# Mutating a minibinder against a Chlamydiota SprT-like domain-containing protein

Target sequence: MKTRTIRIFPLGTTYNLLEIFDSLNQSYFKGELCLPITWFGNPLREAKRKRTLGSFHYRTQLIRIHRLLDHPHFPPYFISYIVYHEMLHSLFPPLKRGARGRRIHHSAFREKEREYQDYMLAKEWEKRHRTFGLHYGRTQ

Starting binder: GPPSPEREERRRLYEEEYEMLERILRRYEALLREYAGDPEAARQFKEAIRTTKLLMRMVARAAKREAQ

The predicted pose of the binder on its target:
Amino acid sequence: MKTRTIRIFPLGTTYNLLEIFDSLNQSYFKGELCLPITWFGNPLREAKRKRTLGSFHYRTQLIRIHRLLDHPHFPPYFISYIVYHEMLHSLFPPLKRGARGRRIHHSAFREKEREYQDYMLAKEWEKRHRTFGLHYGRTQ
Amino acid sequence: GPPSPEREERRRLYEEEYEMLERILRRYEALLREYAGDPEAARQFKEAIRTTKLLMRMVARAAKREAQ
Repeated sequence: MKTRTIRIFPLGTTYNLLEIFDSLNQSYFKGELCLPITWFGNPLREAKRKRTLGSFHYRTQLIRIHRLLDHPHFPPYFISYIVYHEMLHSLFPPLKRGARGRRIHHSAFREKEREYQDYMLAKEWEKRHRTFGLHYGRTQ
Repeated sequence: GPPSPEREERRRLYEEEYEMLERILRRYEALLREYAGDPEAARQFKEAIRTTKLLMRMVARAAKREAQ
């Protein structure tokens, strides 16, 4: 029986996740984040519902970015936005819930998210492609 | 009901993206022909062709949905 192992493959044919991560880390996090990042998934597998474009797993601190995004169709500012969004999850872990705990965390997350230089470009690109069934920011 | 102006604009944008993807597809097909003698390069271009075709289907589906 083979044990499941998390494999780290950050290099792509169009995008290098390490370069994107390092640039964002310097620009927005003072170079202080140390998180593993990898491509994942099979772009050729047809999704019956939505595709998760990115996720952050709190136990392993692993950022995963879907290999579909490793293509010239997606603008660089959109790939960077997805990575930035997942990096923010490392700073804003889910809180133990009272009636408003999750809501408060969500607001602080959104404020930091808007600090991304190309936030508006990325959100507009996302809005135009909402019907692709693409999804990111999978919860823990 | 009839599509709104916003839906019609999104449909046109998807059609433009489809045309861009067609140009990308032609480039990968040309590269596959040029590097047919290099099995590793050929495999990479075949995968890129398949991914490009998948994105073309996704864009076409999105355009069709906006027209309904």

All structures and effects described here come from computation, and none has been measured in an experiment.

## A48Q

Q: What does A48Q do to the starting binder?

A: It brings a predicted gain and becomes the parent sequence. Ala48, in the binder's second helix, has no stable contact. Gln48 rests against target Thr13 and hydrogen-bonds to the backbone of target Asp70, so its longer reach and polar tip probably both help.

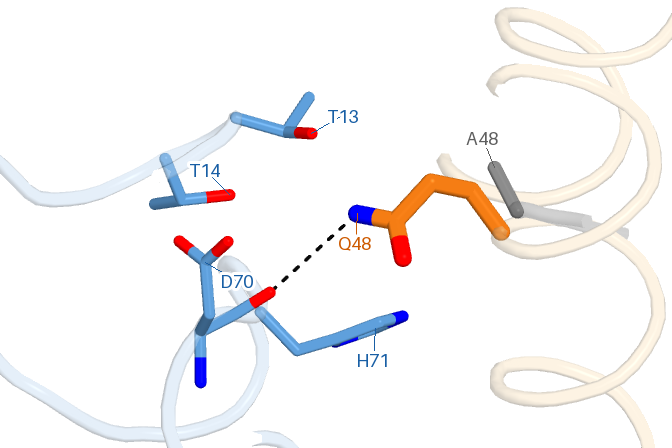
A48Q near target Thr13 and Asp70, with the old side chain in gray, the new one in orange and target residues in blue. These views use one predicted model apiece and draw its polar contacts as dashes; the text follows the consensus of the predictions, so the two can differ.

## L13R + Q48A + M58K + R61K

Q: How does L13R + Q48A + M58K + R61K fare?

A: Predicted binding is reduced. Binder Arg13 puts a positive charge beside target Arg128, where leucine had packed, and Ala48 gives up the glutamine's contacts. Either could hurt. Lys58 still meets target Phe132, while position 61 makes no lasting contact with either side chain.

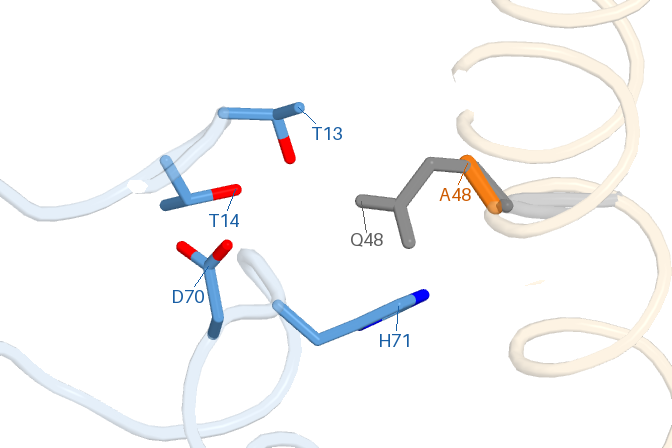
Q48A beside target Thr13, Asp70 and His71.

## Y14V

Q: What happens with Y14V, in the first helix?

A: The result is a predicted loss. Binder Tyr14 hydrogen-bonds to target Thr131 and the backbone of Arg128. Valine touches target Phe132 but is short and has no polar group to make those bonds, which likely explains the drop.

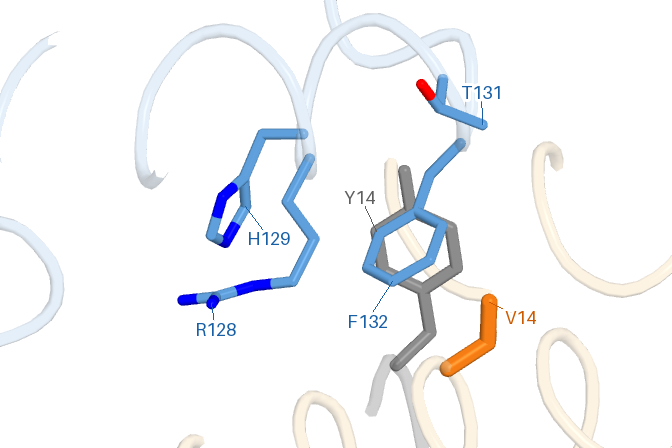
Y14V with target Arg128, Thr131 and Phe132.

## Y28F + E47M + T51V

Q: What about Y28F + E47M + T51V?

A: Predicted binding is improved, and this mutant is the new parent sequence. Phe28 settles on target Pro72, which tyrosine only grazed. Met47 reaches target Leu44, and Val51 adds target Pro43 and Leu44 to the His71 contact that threonine had. Nonpolar side chains seem to suit these loops, though the mutations share the credit.

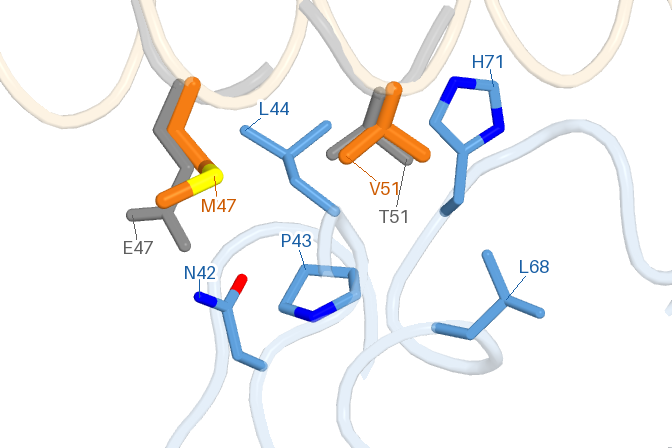
T51V and E47M near target Pro43, Leu44 and His71.

## E17F + L54A + M58V

Q: Where does E17F + L54A + M58V lead?

A: To a predicted loss. Binder Phe17 lies against target His73, His129 and Phe132, but cannot keep the glutamate's hydrogen bond to His129. Ala54 drops a marginal contact, and Val58 shifts from target Phe132 to Leu134. Binder Tyr14 also loses its backbone bond, so the extra packing may not repay the lost polar contacts.

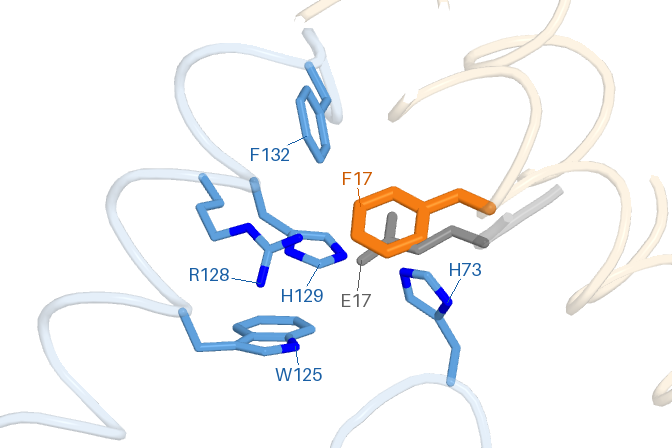
E17F among target His73, His129 and Phe132.

## M58L

Q: What does M58L do alone?

A: Predicted binding is essentially unchanged, and the parent sequence stays. Leucine leans on target Leu134 instead of Phe132, while binder Tyr14 and Ala62 pick up Phe132. One nonpolar contact appears to stand in for another.

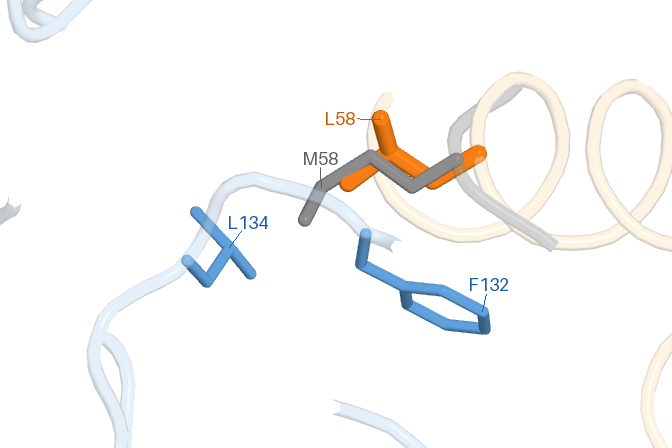
M58L beside target Phe132 and Leu134.

## E17L + Q48A + M58P

Q: And E17L + Q48A + M58P?

A: This is a large predicted loss. Leu17 trades the hydrogen bond to target His129 for contact with Phe132, and Ala48 again lets go of target Thr13 and Asp70. Pro58 touches target Leu134, but proline lacks a backbone NH and may distort the second helix.

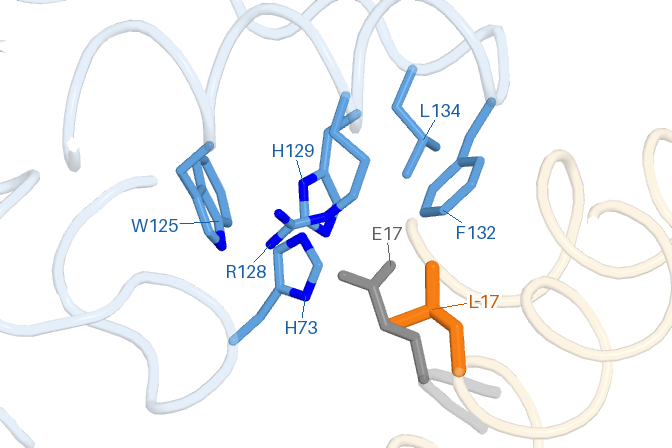
E17L near target His129 and Phe132.

## Q48R + L55E + R65E

Q: How does Q48R + L55E + R65E compare?

A: Predicted binding is sharply reduced, and no reliable bound arrangement emerges. In the parent sequence, Leu55 nestles among target His71, His73 and Phe74, where burying a charge is plausibly costly. The mutant also replaces Gln48 and Arg65, which bond to target Asp70 and Thr131, so the cause is uncertain.

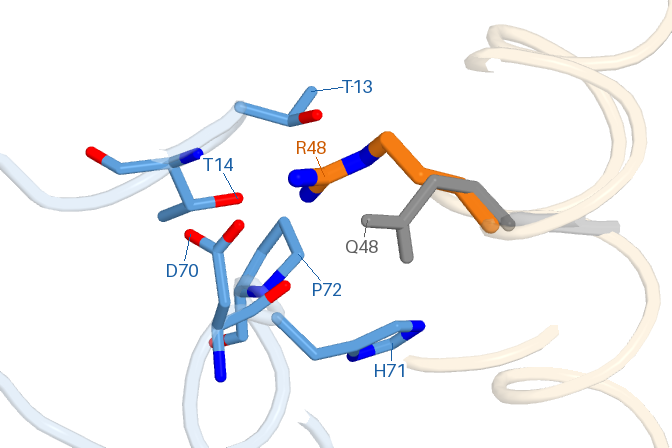
Q48R laid onto the parent sequence's pose, near target Thr13 and Asp70.

## Q48F

Q: What is the effect of Q48F?

A: A large predicted loss follows. Phenylalanine keeps the contact with target Thr13 but cannot hydrogen-bond to Asp70, and binder Met47 comes away from target Leu44. A bulky ring may fit poorly here, although the contacts do not fully explain so steep a drop.

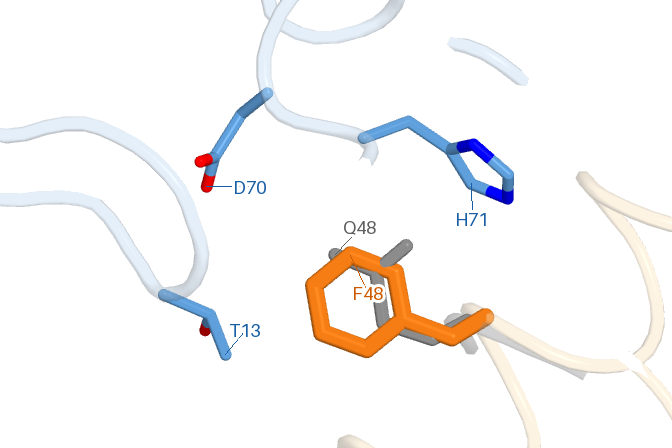
Q48F with target Thr13, Asp70 and His71.

## L55F

Q: How does L55F turn out?

A: There is no clear predicted change, so it is not kept. Binder Phe55 retains the leucine's contacts with target His71, His73 and Phe74 and adds Leu68. The site evidently has room for a ring, but more contact is not automatically a gain.

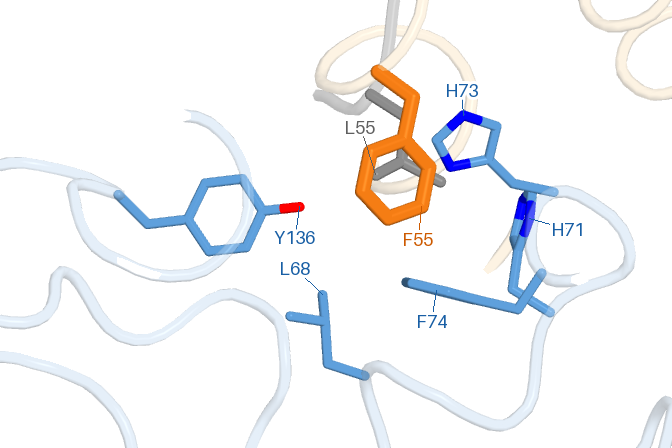
L55F among target Leu68, His71, His73 and Phe74.

## L13V + Y14Q + E17M + L54I

Q: What comes of L13V + Y14Q + E17M + L54I?

A: Predicted binding is reduced. Gln14 bonds to target Thr131 instead of the Arg128 backbone, and Met17 touches target His129 without hydrogen-bonding to it. Val13 meets target Arg128, and Ile54 meets target Leu44 and Glu46. These new contacts apparently fail to offset the lost bonds, which include that of binder Gln48 to Asp70.

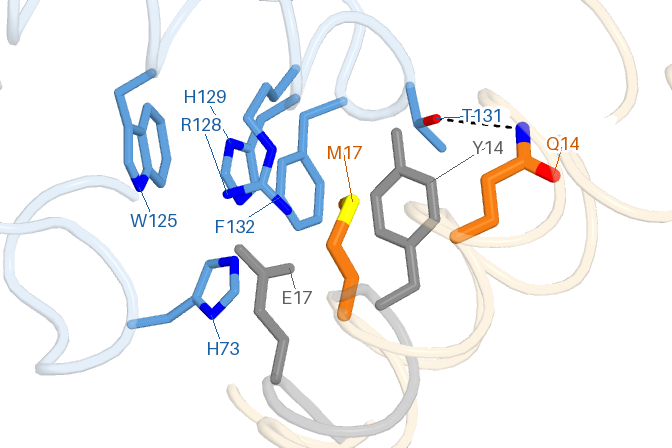
E17M and Y14Q near target Arg128, His129 and Thr131.

## F28S + R50T + V59Q + R65S

Q: What does F28S + R50T + V59Q + R65S change?

A: The mutant suffers a large predicted loss. The small serines give up the contact with target Pro72 at position 28 and the bond to target Thr131 at position 65. Thr50 still touches target Leu44, and Gln59 sets a polar group against target Phe132. Binder Tyr14 and Gln48 lose their bonds too, so the damage may be cumulative.

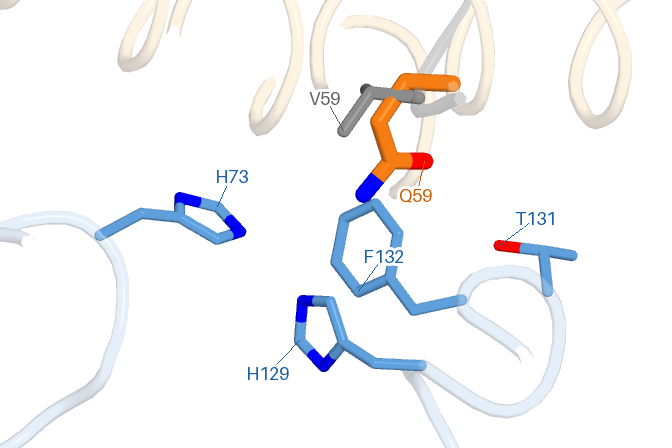
V59Q beside target His73 and Phe132.

## L21H + Q48S + R50G

Q: How about L21H + Q48S + R50G?

A: It gives a predicted loss. Binder His21 stays on target His73, while Ser48 bonds to target Thr13 instead of Asp70. Gly50 has almost no contact with target Leu44 and may loosen the helix. Farther off, binder Tyr14 and Glu17 lose their bonds to target Arg128 and His129.

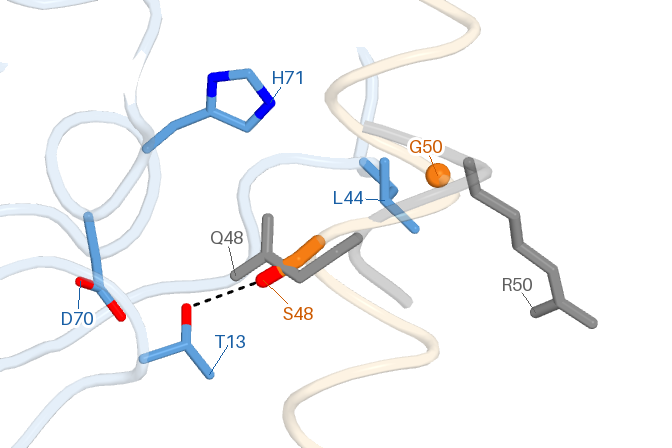
Q48S and R50G near target Thr13, Leu44 and Asp70.

## M20F + Q44K + L55F + M58L

Q: What results from M20F + Q44K + L55F + M58L?

A: Predicted binding is improved, making this the parent sequence. Phe20 makes a new contact with target Pro72, and Lys44 rests on target Thr13, which glutamine only brushed. Phe55 adds target Leu68, and Leu58 sits on target Phe132. L55F and M58L were each neutral alone, suggesting that the other mutations, or the combination, matter. The gain comes even though binder Gln48 loses its Asp70 bond.

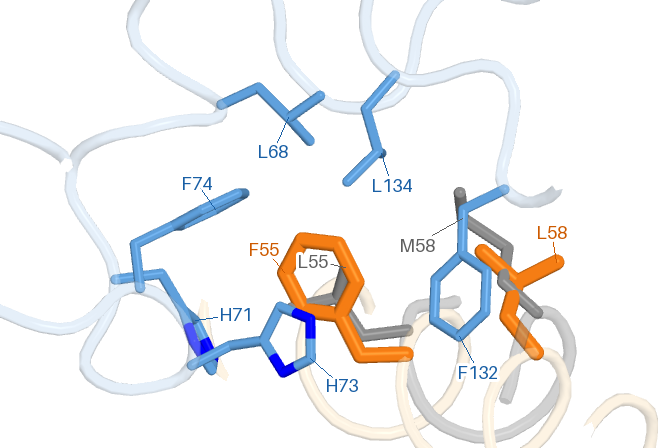
L55F and M58L with target Leu68, His71, Phe74 and Phe132.

## F55Y

Q: What does F55Y do?

A: It leaves predicted binding about level and is not adopted. Binder Tyr55 remains against target His71, His73 and Phe74, and hydrogen-bonds to the backbone of Leu68. That bond may only repay the cost of taking the hydroxyl out of water.

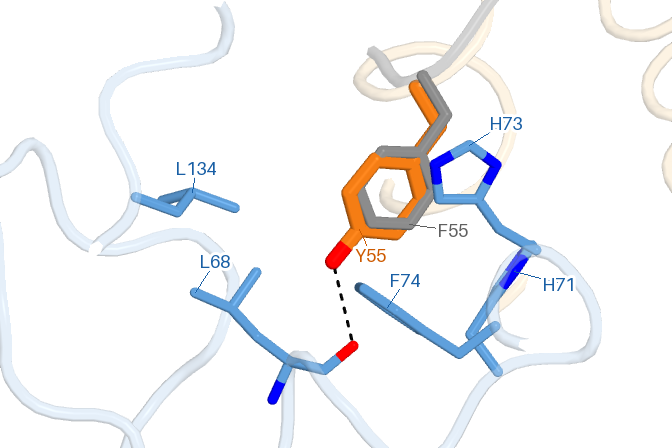
F55Y near target Leu68, His71, His73 and Phe74.

## I24E + F45N + T52L + V59S

Q: How does I24E + F45N + T52L + V59S perform?

A: The predicted loss is large, with no dependable model of the complex. In the parent sequence, Ile24 lies on target Pro72, Val59 lies on target Phe132, and Phe45 skims target Thr13. All become polar, while leucine cannot make the hydrogen bond from Thr52 to target His71. Any of these could contribute.

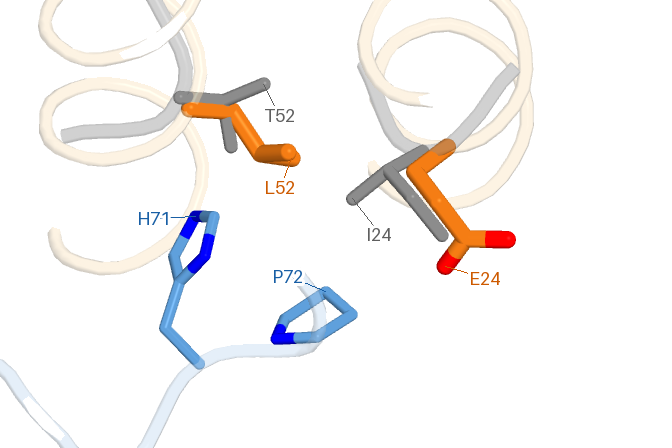
T52L and I24E with target His71 and Pro72.

## Y14D + K44Y + F55N + R65S

Q: What follows from Y14D + K44Y + F55N + R65S?

A: Predicted binding is greatly reduced, and the binder cannot be placed with confidence. The mutant removes the rings that meet target Arg128 and Phe132 at position 14 and target His71, His73 and Phe74 at position 55. It also replaces the side chains facing target Thr13 and Thr131. Losing both rings is a plausible, unproven cause.

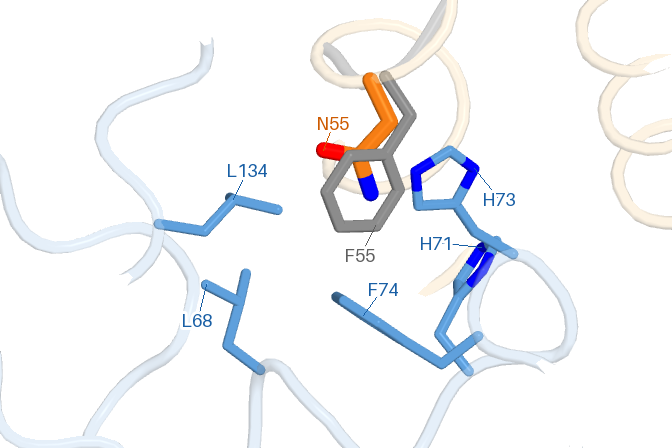
F55N laid onto the parent sequence's pose, near target His71, His73 and Phe74.

## L13H + V51A + L58D

Q: What is the outcome of L13H + V51A + L58D?

A: Predicted binding is roughly unchanged, and the parent sequence stands. His13 drops a faint contact with target Arg128, Ala51 only grazes target Leu44 and His71, and Asp58 still touches target Phe132. The contacts do not explain why less packing and a new charge cost so little.

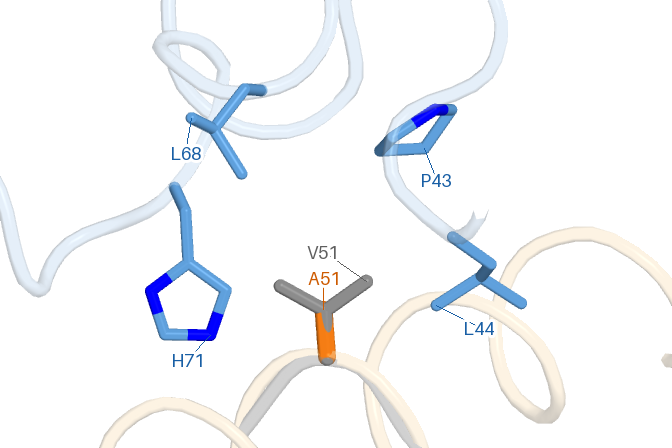
V51A near target Pro43, Leu44 and His71.

## What this target wants

The best design carries M20F + Y28F + Q44K + E47M + A48Q + T51V + L55F + M58L. Its interface is modelled with confidence, and its predicted binding is much improved over the start.

Final binder: GPPSPEREERRRLYEEEYEFLERILRRFEALLREYAGDPEAARKFKMQIRVTKLFMRLVARAAKREAQ

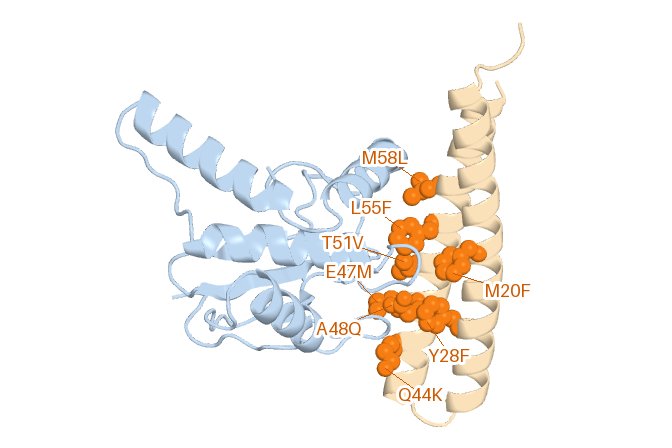
The final complex, with the target in pale blue, the binder in pale orange and the side chains that differ from the start as orange spheres.

The predictions favor nonpolar cover for the target's loops: binder Phe20, Ile24 and Phe28 on Pro72, and binder Met47 and Val51 on Pro43 and Leu44. Binder position 55, among target His71, His73 and Phe74, accepts leucine, phenylalanine or tyrosine. Binder Val59 and Ala62 cover target Phe132, while positions 51 and 58 appear fairly forgiving.

They also favor keeping particular polar side chains. Binder Tyr14 and Glu17 engage target Arg128 and His129, Thr52 bonds to target His71, and Arg65 bonds to target Thr131. Beside target Thr13, glutamine is the preferred residue tried at position 48, even though its Asp70 bond does not persist.

The clearest things to avoid are phenylalanine at binder position 48 and valine at 14. Evidence from combined mutations also argues against nonpolar residues at 17, small polar or charged ones at 55, positive charge beside target Arg128, and proline or glycine within the second helix.